# Minibinder variants against the molybdopterin synthase sulfur carrier subunit

The target was the molybdopterin synthase sulfur carrier subunit.

Target sequence: MFLHCKLIMNSSGCRSSEVKGNTVRTCDREECVYSRAAFMKSEVLVLYFAKSAELTGIKSETISVQSELSTLQLWQELEKLHPKLSAVRDQVVLAVRQEYVSLGDQRVILRDGDEVAIIPPLSGG

Starting binder sequence: ESLREKAREYVETLKEYLRRSGGNFERAMRLMELLIRVFAEHYGISESTARRYFLEAWEEIRRELQ

Computed backbone of the complex, before any changes:
């Protein structure tokens, strides 16, 4: 498959040979995965803490999402599934694989079995 | 009192995570450290105080499971 490219660009993985039966491929290192990665999805476990569990009605679920996306895109996917989550958007803390991530343009790579935690602060209301 | 109850809510979801992850204690402990920091910042208490509340809830839940 051509779905992963690495910075190993010299003689072993990047050649100008075309597709001729043998898997000879040219690896343009700039964004070689951007079009193919758009088809990749990963199954991740989403954990809803505190108010987010009330808003969704569940404590956890497994969802299929794009494997590489921004944290904002990830949040938007969750809002589509659970519209009430918008109530905590401005205060929510997200964690991916037990590490805090900023909601915004930060890009993350998700793999099958990864965990995403939704941790809104428990404000008074 | 009420902060202890709030910490218990977080730990209850950690219990659900342990169930779904097949008992992955290392990952559960890492999540707990994150929750302790968020909790401490939100309520304006020290991390050591928040950790104490979380560990109390954790032990209480562990005993209820036995």
């Amino acid at each position: 498959m051509f779905l992963h490219c690495k910075l190993i660009m010299n003689s072993s993985g990047c050649r100008s040979s075309e597709v001729k039966g043998n898997t000879v491929r040219t690896c343009d290192r700039e964004e070689c995965v951007y079009s193919r990665a758009a088809f990749m999805k990963s199954e991740v476990l989403v954990l809803y803490f505190a108010k987010s569990a009330e808003l969704t009605g569940i404590k956890s679920e497994t969802i299929s999402v794009q494997s590489e996306l921004s944290t904002l895109q990830l949040w938007q996917e969750l809002e589509k599934l659970h519209p009430k989550l918008s109530a905590v958007r401005d205060q929510v803390v997200l964690a991916v694989r037990q590490e805090y991530v900023s909601l915004g343009d930060q890009r993350v790579i998700l793999r099958d079995g990864d965990e995403v935690a939704i941790i809104p602060p428990l404000s008074g209301g | 009192e009420s902060l202890r109850e709030k910490a218990r809510e977080y730990v209850e979801t950690l219990k659900e995570y342990l169930r779904r992850s097949g008992g992955n204690f290392e990952r559960a402990m890492r999540l707990m450290e994150l929750l302790i920091r968020v909790f401490a910042e939100h309520y304006g208490i020290s991390e050591s105080t928040a950790r104490r509340y979380f560990l109390e809830a954790w032990e209480e839940i562990r005993r209820e499971l036995q």

All structures and binding outcomes described here were predicted by computation, and none was measured.

## 1. L35E

L35E, in the binder's second helix, was predicted to impair binding severely. L35 had rested against target F49 and I119, whereas the variant could not be placed reliably. Burying a charge against these hydrophobic residues was probably costly, and the starting design was retained.

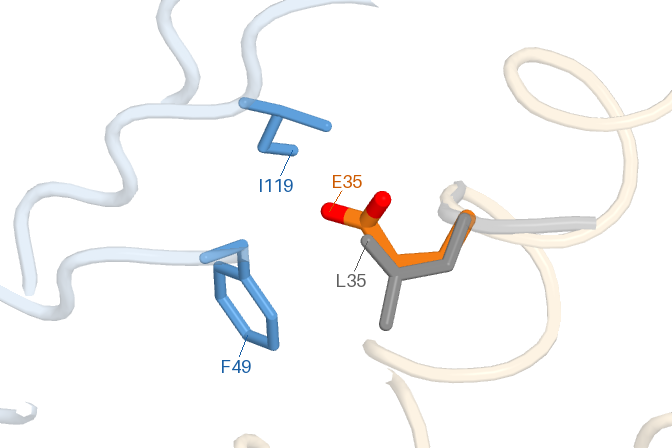
L35E overlaid on the earlier pose, with the old side chain gray, the new one orange, and target F49 and I119 blue. Throughout, dashed lines are the polar contacts of just the one model drawn; only those that persist from model to model count as bonds in the text.

## 2. L34A

The calculation disfavored L34A. This second-helix leucine had lain across target Q98, E99 and Y100, a stretch that alanine was probably too short to cover. No dependable binding arrangement emerged.

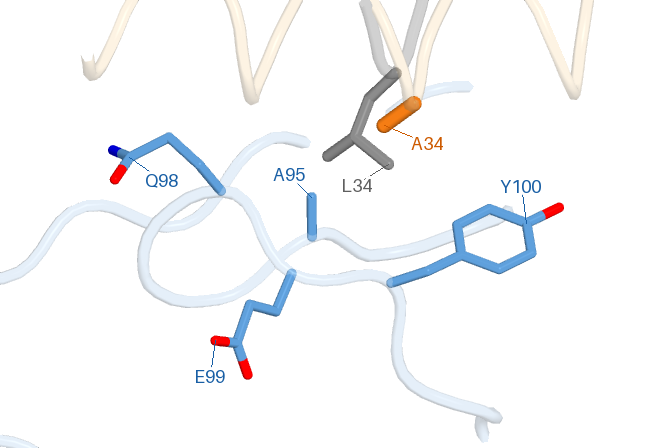
L34A with target A95, Q98, E99 and Y100.

## 3. L14V

In the first helix, L14V was predicted to be harmful. L14 had contacted target F49, and with valine the binder's placement became uncertain. A shorter, beta-branched side chain may have reached the ring poorly or suited the helix less well.

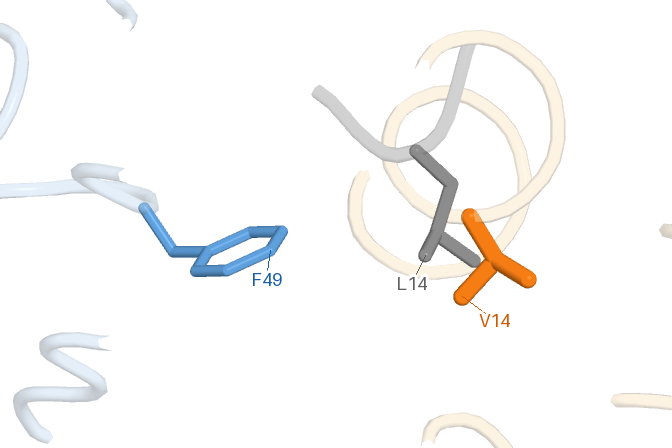
L14V beside target F49.

## 4. Y17K and R27S

Together, Y17K and R27S were predicted to be neutral and were not kept. In the second helix, S27 lost arginine's salt bridge to target E115 and most of its contact with Q98. In the first, K17 gave up tyrosine's contact with target L45, retained L47 and formed its own bridge to E115. One bridge may have compensated for the other, perhaps aided by new contacts of binder Y10, T13 and L31 with target I119, Y48 and F49, respectively.

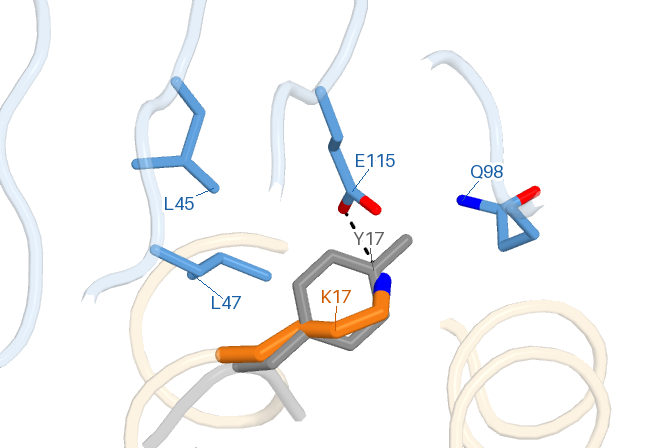
Y17K with target L45, L47, Q98 and E115.

## 5. L34N

L34N was predicted to be damaging, and the modelled complex was unreliable. Asparagine, although closer to leucine in size than alanine, presumably lacked the nonpolar surface needed along target Q98, E99 and Y100.

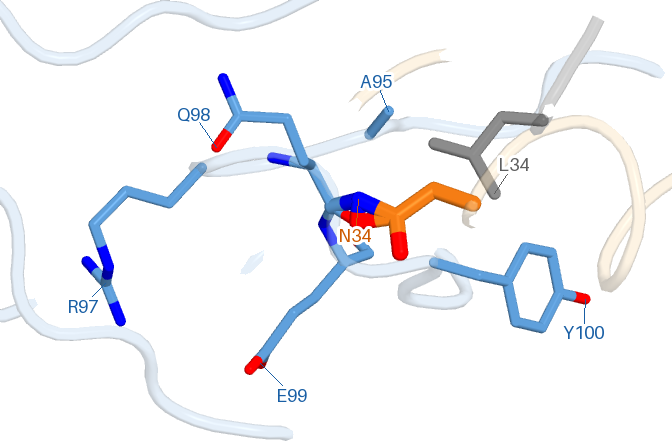
L34N with target A95, R97, Q98, E99 and Y100.

## 6. R27L

The replacement R27L was predicted to impair binding. R27 had contacted target Q98 and paired with E115; the variant had no well-defined placement. Unlike variant 4, it supplied no substitute positive charge, which may explain the difference.

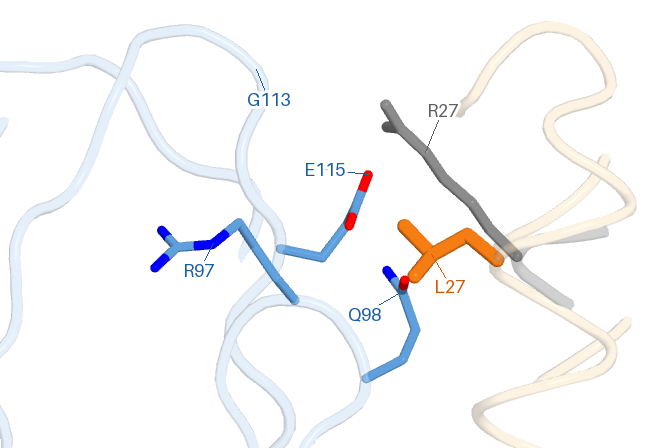
R27L overlaid on the earlier pose, with target R97, Q98, G113 and E115.

## 7. R30Y

R30Y, in the second helix, was predicted to be deleterious. Arginine had lain against target Q98, where a rigid ring may have fitted less well, although the new structure was too uncertain to show this.

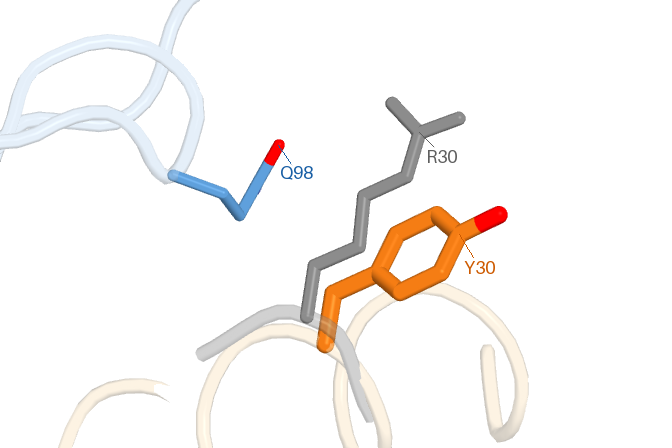
R30Y beside target Q98.

## 8. L35H

L35H was disfavored by the calculation. Leucine's contacts with target F49 and I119 gave way to an unresolved interface. Like glutamate, histidine probably brought unsuitable polar atoms to this hydrophobic patch.

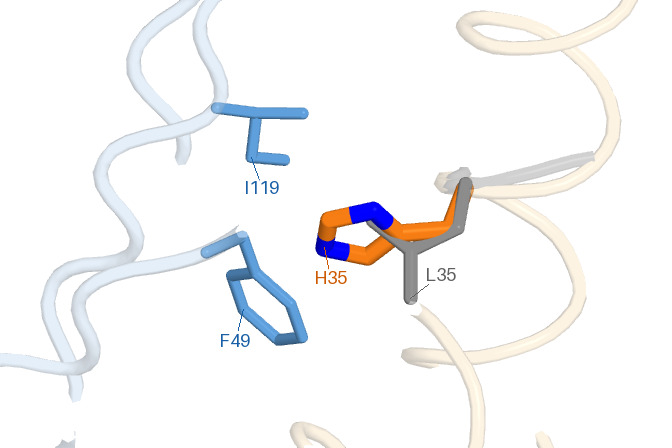
L35H overlaid on the earlier pose, with target F49 and I119.

## 9. R30K and L34A

Combining R30K with L34A was predicted to be harmful. Both original residues had touched target Q98, with L34 also reaching E99 and Y100, and no trustworthy complex remained. L34A had been disfavored alone, so lysine's effect was unclear.

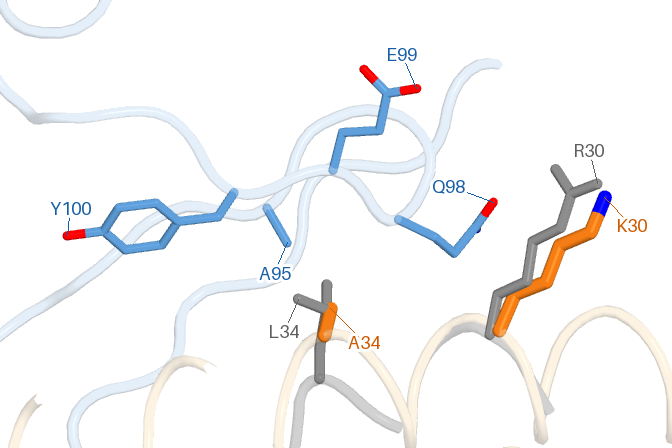
L34A and R30K with target A95, Q98, E99 and Y100.

## 10. L14I and R30M

The pair L14I and R30M was predicted to impair binding. It altered the residues facing target F49 and Q98, respectively, and left the binder's position in doubt. Beta branching, loss of charge or both could have contributed.

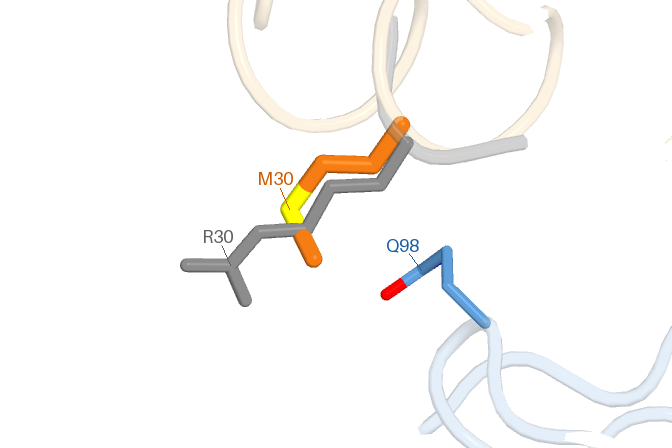
R30M beside target Q98.

## 11. E1Q

At the binder's N terminus, E1Q was predicted to be harmless but was not adopted. Neither residue contacted the target consistently. Elsewhere, binder T13 gained contact with target L47, while binder E16 lost contact with target K59.

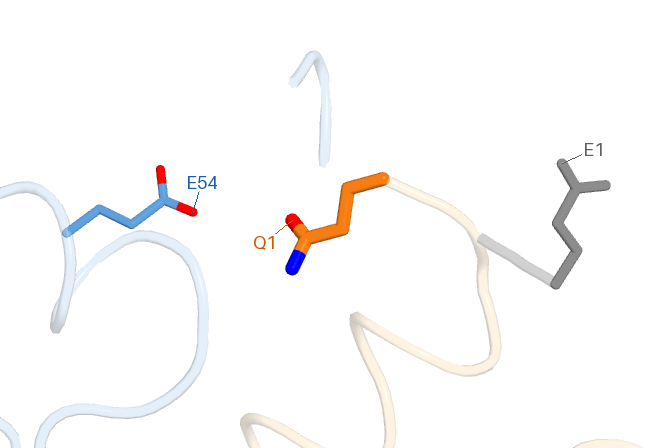
E1Q with target E54, the old binder overlaid on the new pose.

## 12. T13E and L14V

T13E with L14V was predicted to be damaging. Both first-helix residues had met target F49, and the variant found no convincing placement. A charge near the ring may have been unfavorable, but L14V alone had already been disfavored.

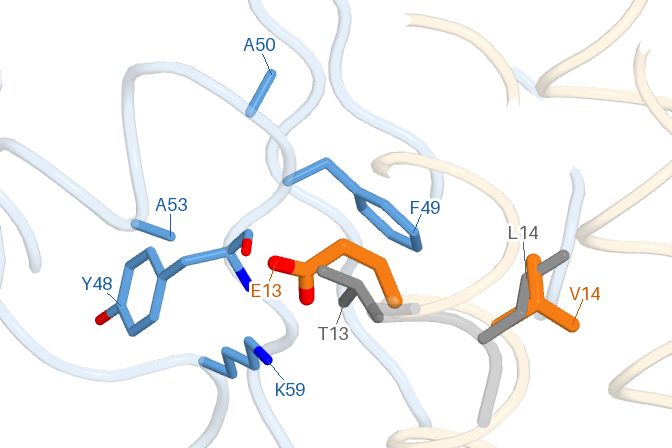
T13E and L14V overlaid on the earlier pose, with target Y48, F49, A50, A53 and K59.

## 13. E12K

E12K, in the first helix, was predicted to be tolerated. Glutamate had only grazed target K59, whereas lysine lay against it, and binder Y43 gained contact with target L122. Repulsion between the lysines may have offset the added packing. The starting design remained the best design so far.

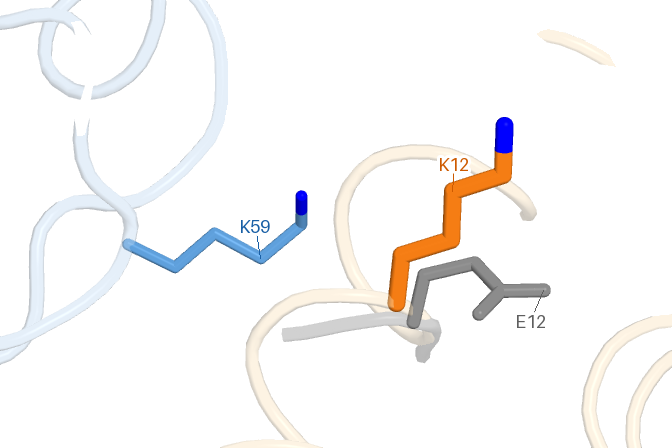
E12K beside target K59.

## 14. S21T and N24R

S21T and N24R together were predicted to improve binding greatly. Neither original residue had engaged the target steadily. R24, in the loop between the helices, formed a salt bridge with target E115, while first-helix T21 just brushed target L45. Binder T13 also gained packing against target Y48, and binder R20 against target S60 and E61. The bridge was a plausible contributor, but neither replacement was tested alone. Both were carried forward.

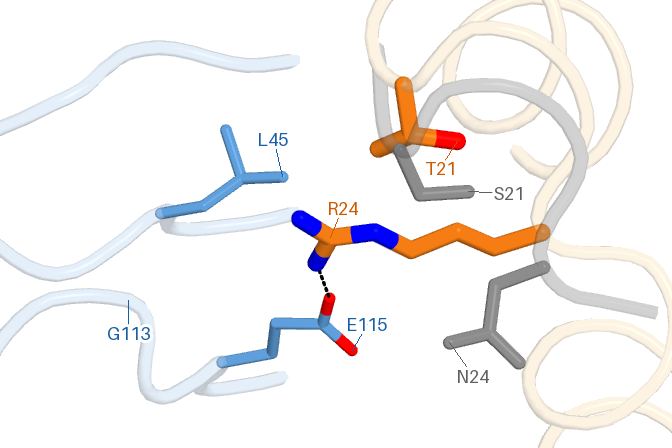
N24R and S21T with target L45, G113 and E115.

## 15. R20N and R24K

Relative to variant 14, R20N with R24K was predicted to be strongly deleterious. First-helix R20 had contacted target L45, S60 and E61 and hydrogen-bonded to S60 and T62; asparagine scarcely reached S60. K24 lost the salt bridge to target E115 despite keeping the charge. Hydrogen bonds from binder T13 and E16 to target Y48 and S60 also disappeared. Arginine's reach may have mattered at either position, and both arginines were retained.

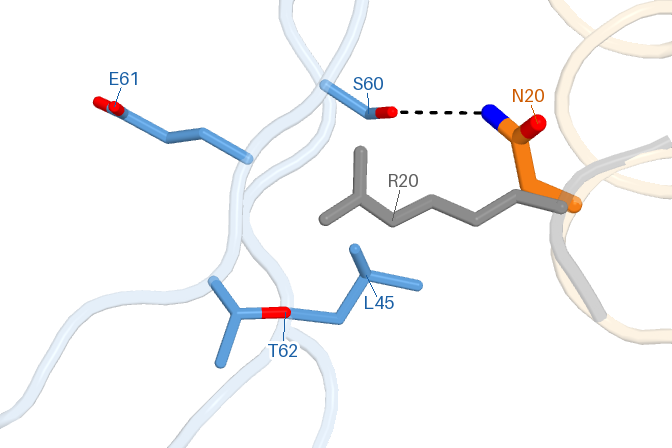
R20N with target L45, S60, E61 and T62.

## 16. L14G

The calculation heavily disfavored L14G. Glycine removed the side chain that had met target F49 and probably loosened the first helix as well. No credible bound arrangement was obtained.

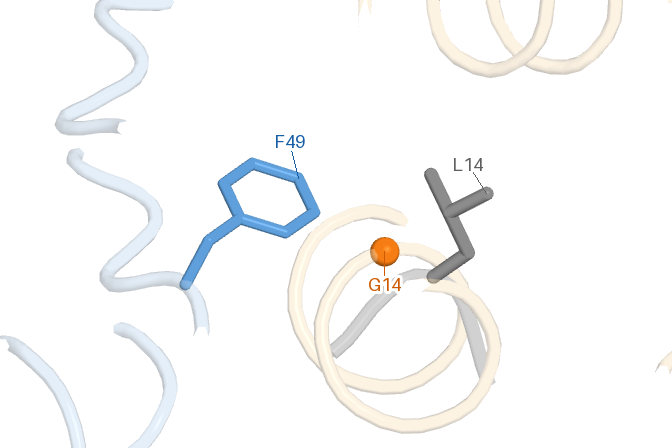
L14G overlaid on the earlier pose, with target F49.

## 17. E1Q

Made this time on variant 14, E1Q was predicted to be beneficial and was kept. Position 1 still had no lasting contact with the target, so the contacts did not explain the gain.

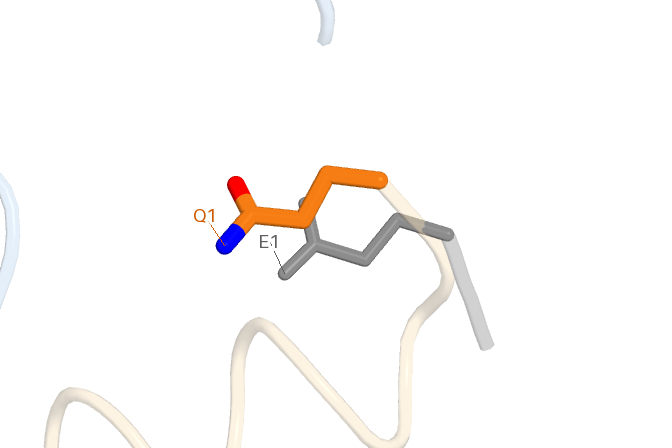
E1Q, with no target residue near enough to draw.

## 18. L35A

L35A was predicted to be advantageous and joined the best design so far. Alanine lost leucine's contact with target F49 and only skimmed I119. Binder K6 and E9 gained contacts with target S123, including a hydrogen bond from K6, while binder H42 lost a hydrogen bond and Y43 a packing contact with target L122. A small nonpolar residue may have let the binder settle differently without the polar burden of glutamate or histidine.

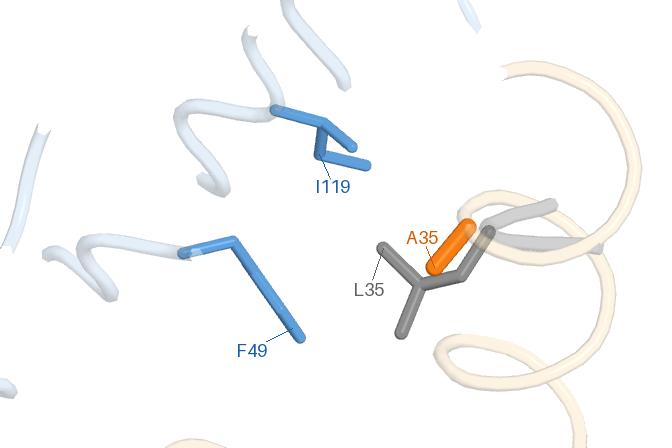
L35A with target F49 and I119.

## 19. L34S

L34S was predicted to be highly damaging and was discarded. Serine touched target E99 and Y100 and hydrogen-bonded to the Y100 backbone, but lost leucine's packing against Q98 and I119. The binder shifted, bringing its Y17 and R20 onto target F49 and separating its K6 and E9 from target S123. As with alanine and asparagine, lost nonpolar bulk was the likely cause.

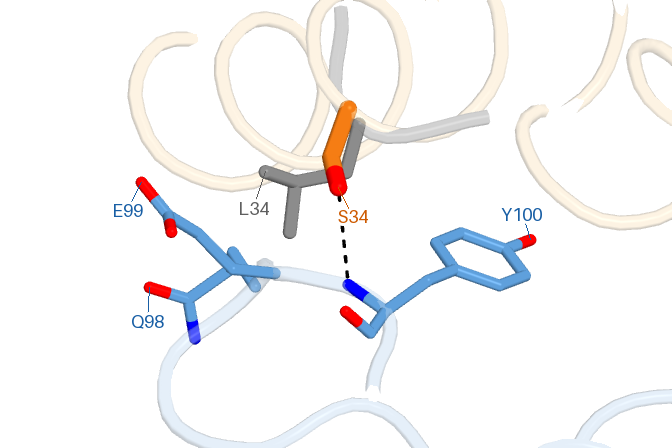
L34S with target Q98, E99 and Y100, the old binder overlaid on the new pose.

## Final design and target preferences

Variant 18 ranked best overall. It carried E1Q, S21T, N24R and L35A and was predicted to bind far better than the starting design.

Final binder sequence: QSLREKAREYVETLKEYLRRTGGRFERAMRLMELAIRVFAEHYGISESTARRYFLEAWEEIRRELQ

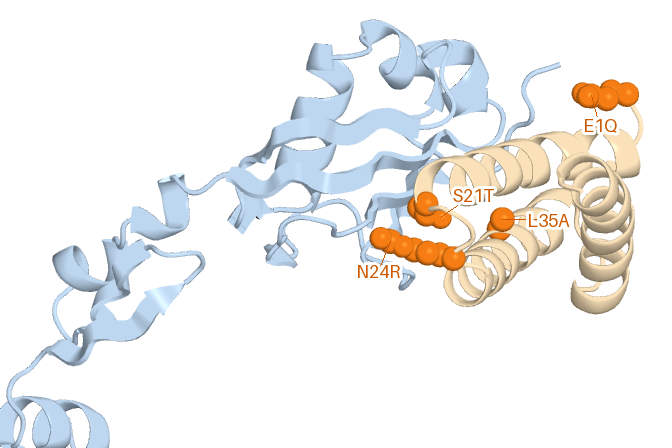
The final complex, with the target pale blue, the binder pale orange and side chains differing from the start as orange spheres.

The predictions favored a nonpolar center: binder L14 against target F49, and binder L34 against target Q98, Y100 and I119. At binder position 35, alanine was preferred to leucine. In the final model, binder Y10, T13, Y17, L31 and V38 extended this packing over target L45, L47, F49, V93 and I119, although none was varied alone.

Around that center, the predictions favored long, charged side chains. Binder R24 and R27 paired with target E115, binder R20 hydrogen-bonded to target S60 and T62, and binder R30 to target Q98. Binder position 12 accepted either charge.

The calculations disfavored shortening binder L14, small or polar residues at 34, glutamate or histidine at 35, and tyrosine at 30. They also disfavored shortening R20 and R24 together, or removing a positive partner of target E115 without supplying another.